The site on this bacterial acylphosphatase posed a problem of mixed chemistry. A helix presented arginine and lysine side chains among hydrophobic ones, and the neighboring loops added aromatic rings, polar groups and backbone available for hydrogen bonding. A nanobody binding there had to accommodate both charge and nonpolar surface within a small area.

Target sequence: MNDIQAEIIQVYGKVQGVFYRKSTLIEAKKLGLCGWVKNREDGSVQIFAEGSARQLEDLKRWCKKGPAQADVQELISESAPAQFYKSFEIEYSH

Starting nanobody sequence: QVQLVESGGGLVQPGGSLRLSCAASGIDFRYDDVGWYRQAPGKQRELVARSEEPNPLYYADSVKGRFTISRDNDKSTVYLQMNSLKPEDTAVYYCNIYWIDLPTLTLLESWGQGTQVTVSS

Folding the sequences together gives this model.
Amino acid sequence: MNDIQAEIIQVYGKVQGVFYRKSTLIEAKKLGLCGWVKNREDGSVQIFAEGSARQLEDLKRWCKKGPAQADVQELISESAPAQFYKSFEIEYSH
Amino acid sequence: QVQLVESGGGLVQPGGSLRLSCAASGIDFRYDDVGWYRQAPGKQRELVARSEEPNPLYYADSVKGRFTISRDNDKSTVYLQMNSLKPEDTAVYYCNIYWIDLPTLTLLESWGQGTQVTVSS
């Protein structure tokens, strides 16, 4: 039994080119969450985060504001299967 | 300590080309946000080009189509290829890196000392 929950969080708005990924990594590590964050080709930021319900709620609250230069217009989150990552990383994808 | 060293500046005639380099040391350069800024005498420093991985690349309107930012992550080096240079491109060019100091969970900014580019008519 574990209280590990996981969510995929999609963040839309002016969220790329404003240090959103780096700021998310910092915030997630401070909260004790594991997972990843990446830029998507449609201009959004996608986050997979796993941890306690409180940690996830705190992260989402932060994500609605983001870093100072961001302009978050929409945040959508959904439950996801836990993957049991051991860290939180920025994903630089193909 | 993080250090950035620009090179490749110089005197060039209008229409000419230069390639600036910025060598970084003291960090894992691979995934950092990197950029080039310039400052002409009596002007404020302005963004010229910025690179995030994998996207996006940004260019100031005044340089689009003429300048290209790129990087060689294995050599921790950022480049700015400047083509079709104009007298208004005359400035000191600085490279800049935003990076995370993981032990302190702090987003930091580092700047080079700059390299002079002069485009004479």
């Amino acid at each position: 039994m574990n209280d590990i929950q996981a969510e995929i969080i999609q963040v839309y708005g002016k969220v790329q080119g404003v240090f959103y990924r780096k700021s998310t990594l910092i915030e997630a590590k401070k909260l004790g969450l594991c997972g990843w964050v990446k830029n998507r080709e449609d201009g959004s930021v996608q986050i997979f985060a796993e941890g306690s319900a409180r940690q996830l709620e705190d992260l989402k609250r932060w994500c609605k504001k983001g870093p100072a230069q961001a302009d978050v217009q929409e945040l959508i989150s959904e439950s996801a299967p836990a993957q049991f990552y051991k860290s939180f990383e920025i994903e630089y994808s193909h | 300590q993080v250090q950035l060293v620009e090179s490749g500046g110089g005197l060039v005639q209008p229409g000419g080309s230069l390639r600036l380099s910025c060598a970084a040391s003291g960090i894992d350069f691979r995934y950092d946000d990197v950029g080039w800024y310039r400052q002409a005498p009596g002007k404020q420093r302005e963004l010229v080009a910025r690179s995030e991985e994998p996207n996006p690349l940004y260019y100031a309107d005044s340089v689009k189509g003429r300048f290209t930012i790129s990087r060689d992550n294995d050599k921790s080096t950022v480049y700015l290829q400047m083509n079709s240079l104009k007298p208004e491109d005359t400035a000191v060019y600085y490279c800049n890196i935003y990076w995370i100091d993981l032990p302190t969970l702090t987003l930091l900014e580092s700047w080079g000392q700059g390299t002079q580019v002069t485009v004479s008519s």

All structures and outcomes were computed, and none was measured in an assay. Residues were numbered sequentially along each chain, not by an antibody scheme. Each trial applied one or two substitutions to the best design so far, called the reference. In the starting model, the binder's CDR1 lay against target F19, K22 and Y92, CDR2 reached Q16, G17, R21, N39 and Y92, and CDR3 covered F19 and the helix from K22 to K30.

Trial 1 tested E53D in CDR2. Of the two designs, reference and variant, neither was predicted to be the better binder. The shorter acid still rested on target Y92, traded a backbone hydrogen bond to R21 for one to N39, and added a bond to the backbone of S93. These changes brought no evident net benefit, and the reference was kept.

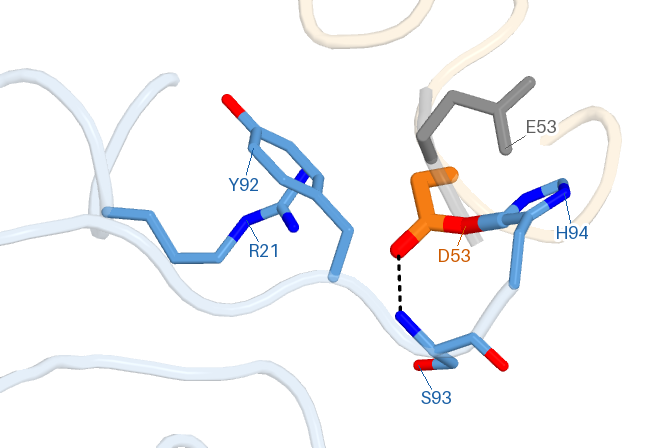
E53D near target R21, Y92, S93 and H94, with the old side chain gray, the new one orange and target residues blue, as in the other close-ups. In every panel, a dashed line is a polar contact in that particular model; only those that persist from model to model count as bonds in the text.

In trial 2, P54D in CDR2 made the nanobody bind better in the prediction. Proline had only grazed target R21 and S93, whereas aspartate formed a hydrogen bond to S93, although binder E53 lost its backbone bond to R21. The new polar contact, or the backbone freedom gained by removing proline, may have accounted for the improvement. P54D was carried forward.

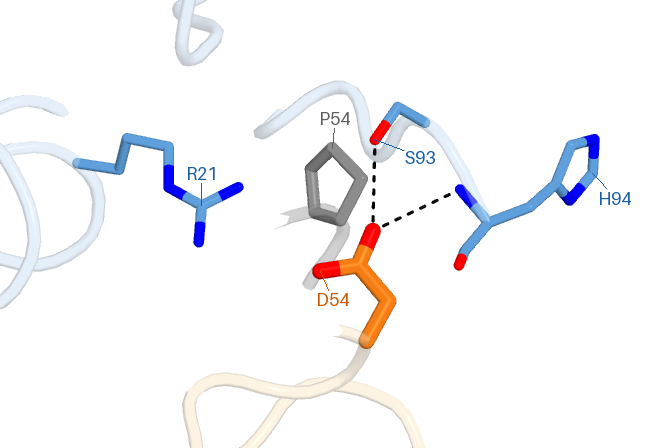
P54D beside target R21, S93 and H94.

Trial 3 applied E53D to the new reference, and the modelled complex seemed just as tightly bound. Both acids formed a salt bridge with target R21 and lay against Y92, while binder E52 gained contact with R21. Either chain length apparently served to place the charge, and the substitution was not retained.

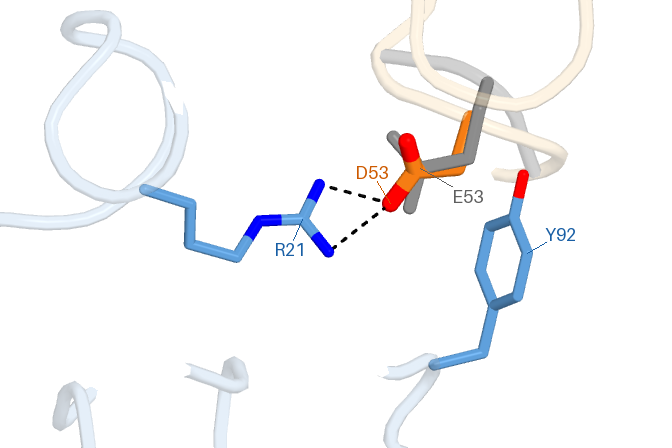
E53D with target R21 and Y92.

Trial 4 introduced R50N/L107R, in CDR2 and CDR3, and the variant was predicted to be looser than the reference. Binder N50 gained a hydrogen bond to the backbone of target G17 and closer contact with F19, but R107 gave up the leucine's packing on F19 and K22. The pose shifted, and binder Y31 lost its hold on K22 and Y92. Arginine was plausibly a poor fit between an aromatic ring and a lysine, though neither substitution was tested alone. The pair was dropped.

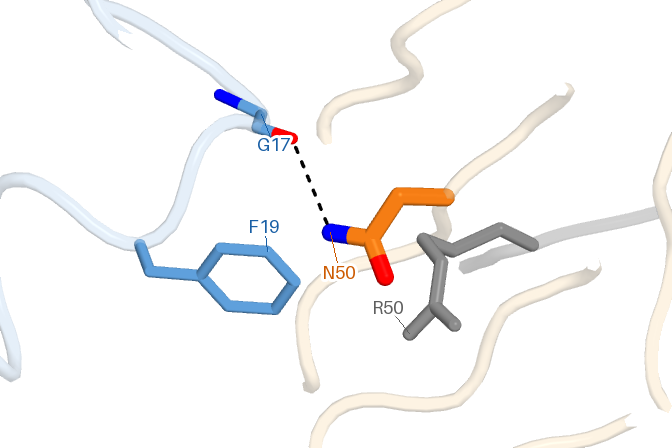
R50N near target G17 and F19.

Trial 5 paired D33Y in CDR1 with E52L in CDR2. The reference was predicted to be by far the better binder and was kept. Binder D33 had formed a salt bridge with target K22 and touched F19, while E52 had paired with R21 and hydrogen bonded to N39. The variant could not be placed reliably on the target. Removing two acids that faced basic residues was a likely cause, but their separate contributions were unresolved.

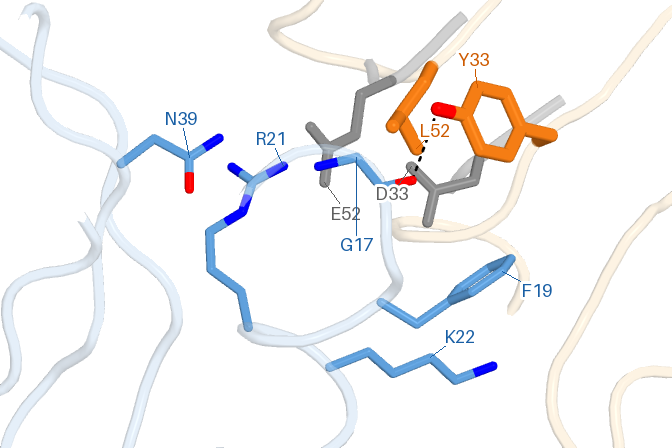
D33Y/E52L with target G17, F19, R21, K22 and N39.

In trial 6, D33M/Y98L, in CDR1 and CDR3, made the predicted binding far worse and was discarded. No dependable binding arrangement emerged. Methionine could not reproduce the salt bridge from binder D33 to target K22, and leucine removed the ring that Y98 had laid against F19. As in trial 5, a large loss accompanied the removal of D33, again alongside a second change.

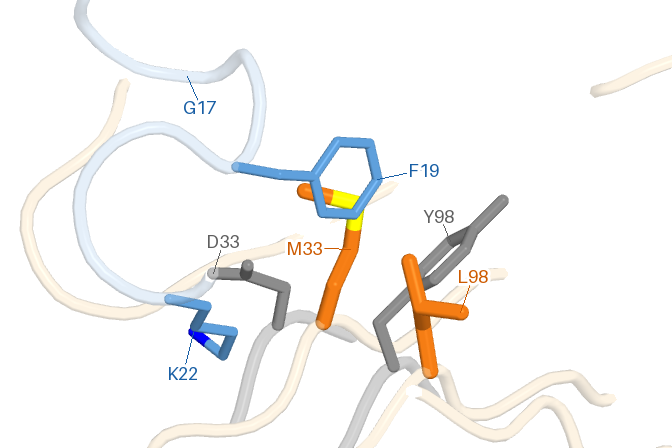
D33M/Y98L near target G17, F19 and K22.

Trial 7 combined Y31D in CDR1 with L105R in CDR3, and the computed complex seemed much more loosely bound. Binder Y31 had rested on target Y92, with backbone hydrogen bonds to K22 and Y92, and L105 had lain against K29 and K30. The variant's position on the target was uncertain. Loss of the ring, a positive charge next to two lysines, or both could have been responsible. The reference stood.

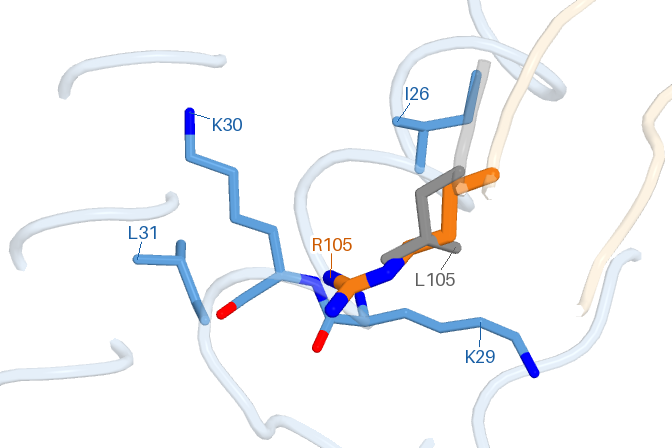
L105R with target I26, K29, K30 and L31.

Trial 8 tested Y31Q/D54Y, in CDR1 and CDR2, which was predicted to bind more loosely than the reference. Binder Q31 preserved the backbone bonds to target K22 and Y92 and still touched Y92. Y54 kept a hydrogen bond to S93 and also packed against it. The contacts therefore did not explain the decline, and the pair was set aside.

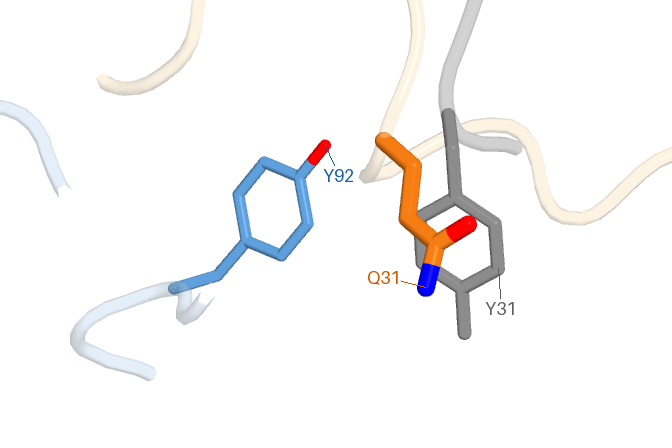
Y31Q beside target Y92.

Trial 9 made two CDR2 substitutions, D54Q/L57H. Of the two designs, the reference was computed to bind far better, and it was retained. Binder Q54 exchanged the hydrogen bond to target S93 for one to the backbone of Y92, against which it also packed. H57 lost the contact that leucine had made with G17. The loop may have been less well seated, but the loss could not be assigned to either change.

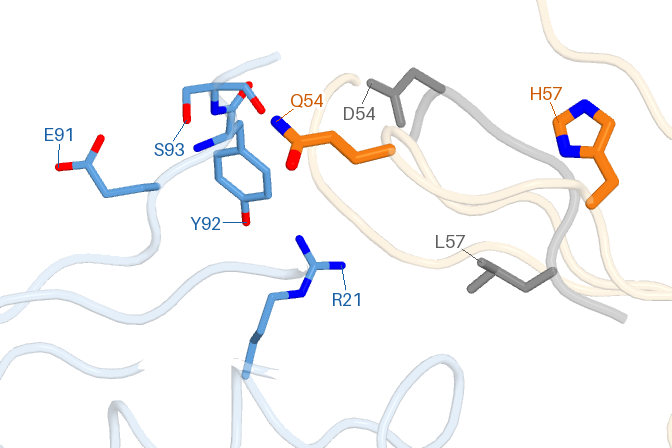
D54Q/L57H near target R21, E91, Y92 and S93, with the old binder laid onto the new pose.

In trial 10, D32A/E53D, in CDR1 and CDR2, improved the predicted binding and was carried forward. Binder position 32 only brushed target K22 before and after, and D53 lost the salt bridge to R21 and most of the contact with Y92. Elsewhere, binder D33 lost contact with F19, while Y31 left Y92 to pack against L25 and I90 and hydrogen bond to E89. This new seat suited both the ring and the hydroxyl of tyrosine and may have explained the gain. Because E53D alone had been neutral, D32A or the combination was implicated, although D32A was never isolated.

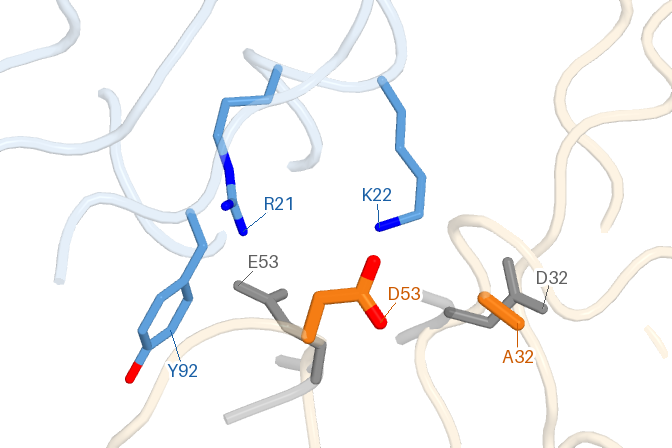
D32A/E53D with target R21, K22 and Y92.

Trial 11 introduced Y31A/Y98L, in CDR1 and CDR3, and the modelled complex seemed far more loosely bound. Binder A31 kept the backbone bond to target K22 but could not reach L25, I90 or E89. L98 still touched F19, which gained contacts from binder D33 and R50 and lost one from L107. The missing side chain at position 31 was the more evident defect, though not a proven cause. Neither substitution was kept.

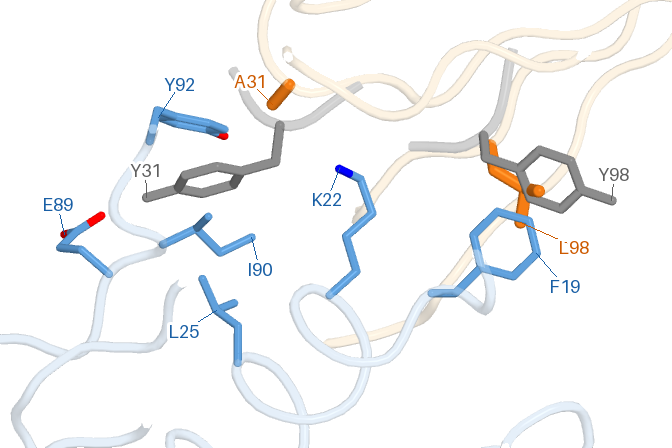
Y31A/Y98L with target F19, K22, L25, E89, I90 and Y92.

Trial 12 restored the original CDR2 proline with D54P, and its predicted binding was essentially indistinguishable from that of the reference. Binder D54 by now formed a salt bridge with target R21 and touched Y92, and proline kept only the latter contact. The advantage seen for aspartate in trial 2 thus appeared to depend on the surrounding residues. D54 remained in the reference.

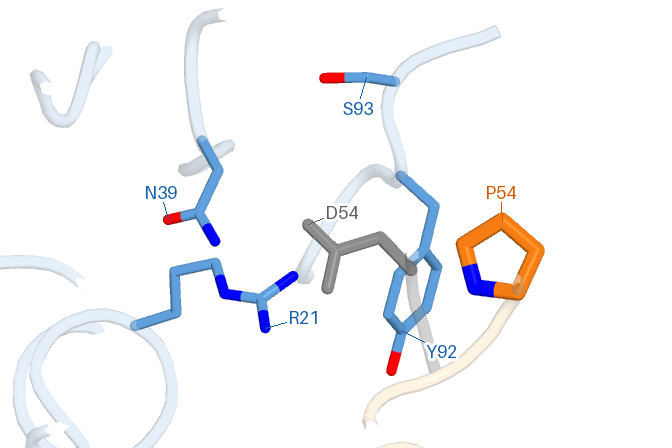
D54P near target R21, N39, Y92 and S93.

Trial 13 tested L102V/L105K in CDR3. The reference was by a wide margin the better predicted binder and was kept. Binder L102 had packed against target K29, and L105 against K29 and K30, but no reliable arrangement was found for the variant. Leucine can lie along the hydrocarbon part of a lysine side chain. Valine offered less reach and lysine brought a like charge, either of which could have disrupted that packing.

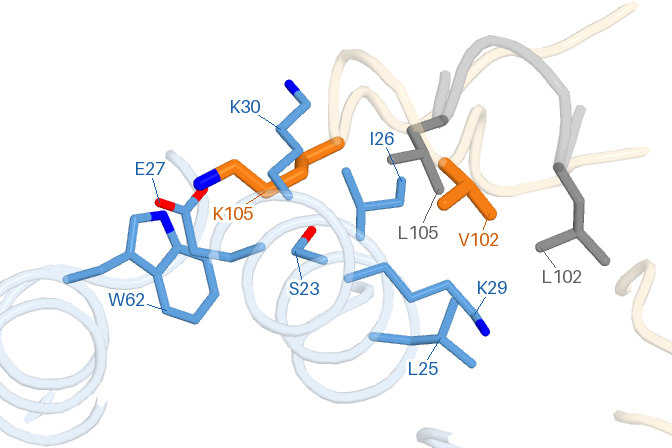
L102V/L105K along target L25, I26, E27, K29 and K30, with the variant laid onto the earlier design's pose.

In trial 14, Y31L in CDR1 made the nanobody a far worse binder in the prediction. Leucine retained the backbone bond to target K22 but lost the packing on L25 and I90 and the hydrogen bond to E89. New contacts from binder R30, D33 and E52 did not compensate. This single substitution suggested that hydrophobicity was insufficient without the reach, ring or hydroxyl of tyrosine, and Y31 was retained.

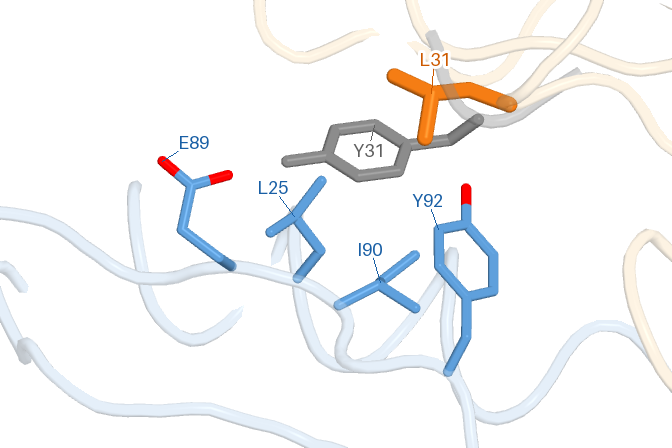
Y31L with target L25, E89, I90 and Y92.

Trial 15 introduced L102K in CDR3, and the computed complex seemed much more loosely bound. Leucine had packed against target K29, whereas lysine made no persistent contact, consistent with repulsion between like charges. Binder Y31 also lost L25, I90 and E89, despite gains around F19 and G17 by other residues. The disturbance thus extended beyond CDR3, and L102 was kept.

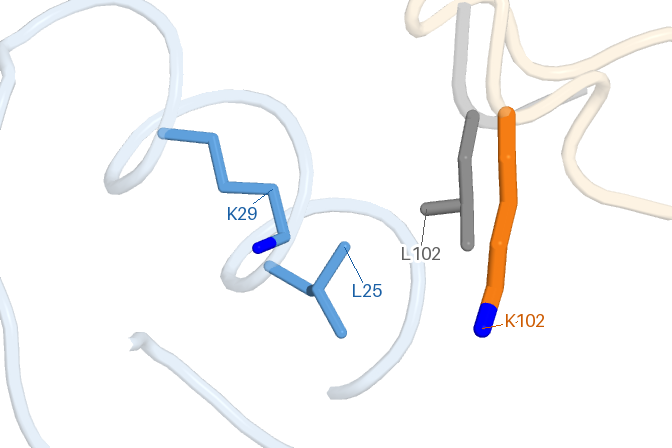
L102K near target L25 and K29.

Trial 16 paired P56R in CDR2 with T106R in CDR3, and the variant was predicted to be tighter than the reference. Proline had made no lasting contact, whereas the long side chain of R56 reached target Q16 and formed a hydrogen bond. Binder position 106 only skimmed I26 with either residue. Binder D53 gained a hydrogen bond to Y92, and D33 lost its packing against K22. The contacts pointed toward P56R, but the two substitutions were not separated, and both were carried forward.

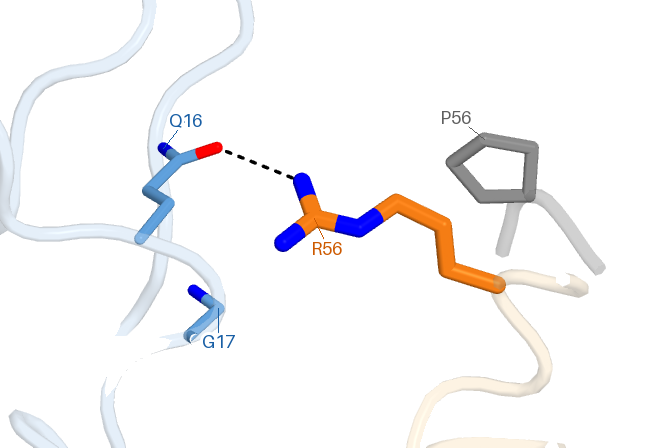
P56R beside target Q16 and G17.

Trial 17 tested D53T/D54E in CDR2. Of the two designs, the reference was expected to bind far better, and it was retained. In this reference, binder D53 formed salt bridges with target R21 and K22 and a hydrogen bond to Y92. Threonine kept only the packing on Y92, and E54 lost the contact that D54 had made with that ring. Since exchanging one acid for the other at position 53 had been tolerated, loss of its charge was a plausible cause, although D54E may have contributed.

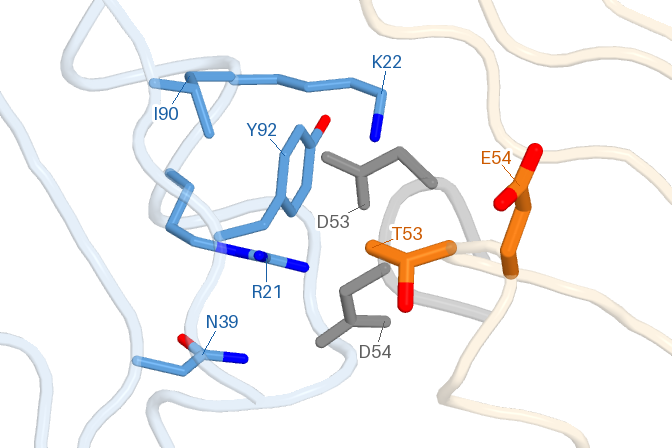
D53T/D54E with target R21, K22, N39, I90 and Y92.

In trial 18, Y98M in CDR3 made no appreciable difference to the predicted binding. Methionine packed against target F19 as tyrosine had, and binder D33 regained its packing against K22. A flexible nonpolar side chain could apparently stand in for the aromatic ring here. With no gain, Y98 was kept.

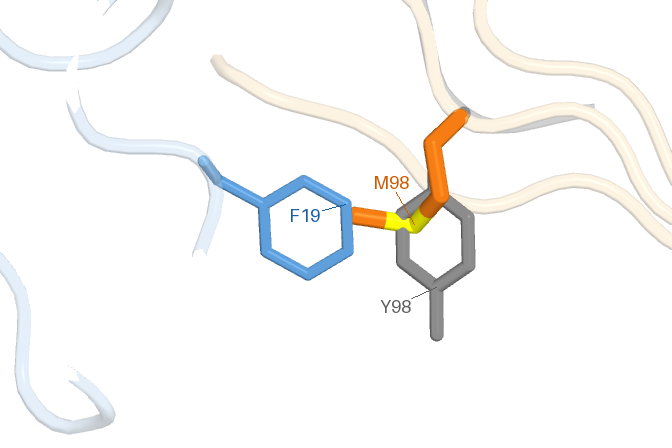
Y98M against target F19.

Trial 19 introduced Y31E in CDR1, and the modelled complex seemed far more loosely bound. Like alanine and leucine, glutamate preserved only the backbone bond to target K22, losing L25, I90 and E89. Added contacts from binder D33 and R50 did not offset this. Repulsion from E89 may have played a part, but the feature common to all three variants was the loss of the tyrosine's side-chain contacts. The reference was unchanged.

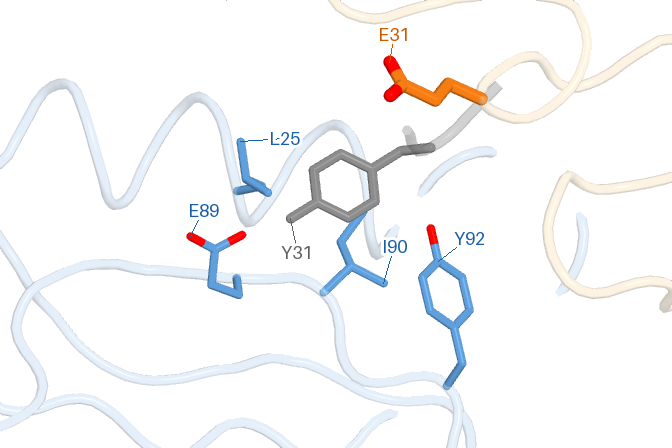
Y31E with target L25, E89, I90 and Y92.

The best design overall was the one obtained in trial 16, which differed from the start by D32A/E53D/P54D/P56R/T106R. It was predicted to bind far better than the starting nanobody, and its interface was modelled with confidence.

Final nanobody sequence: QVQLVESGGGLVQPGGSLRLSCAASGIDFRYADVGWYRQAPGKQRELVARSEDDNRLYYADSVKGRFTISRDNDKSTVYLQMNSLKPEDTAVYYCNIYWIDLPTLRLLESWGQGTQVTVSS

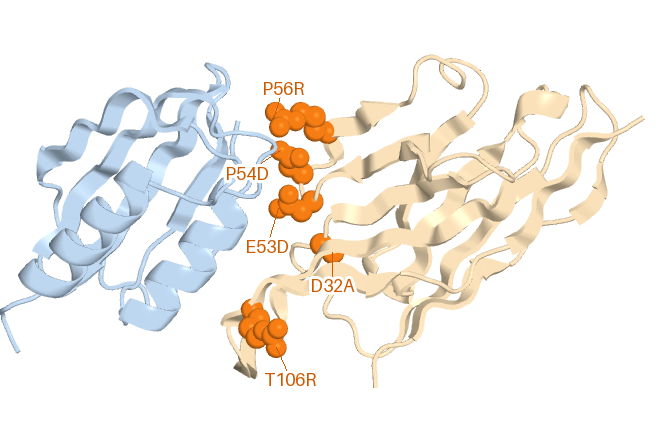
The whole final complex, with the target pale blue, the binder pale orange and the side chains that differ from the start shown as orange spheres.

Taken together, the predictions favored a binder that met the target's R21 and K22 with acids and covered the rest of the helix with nonpolar side chains. The clearest preferences, each supported by single substitutions, were for tyrosine at binder position 31, against target L25, I90 and E89, and for leucine over lysine at 102, against K29. Paired substitutions also supported acids at binder positions 33 and 53, facing K22 and R21, and leucines at 105 and 107, against K29/K30 and F19/K22 respectively. Binder I100 packed on K22 and I26 but was never varied.

Target F19 accepted either tyrosine or methionine at binder position 98, and position 54 tolerated aspartate or proline once D32A/E53D was present. Alanine at 32 and an arginine at 56 that reached target Q16 were each favored as part of a pair. The predictions argued against replacing binder Y31, removing the acids opposite R21 and K22, or putting positive charge in place of the CDR3 leucines, particularly those facing K29 and K30.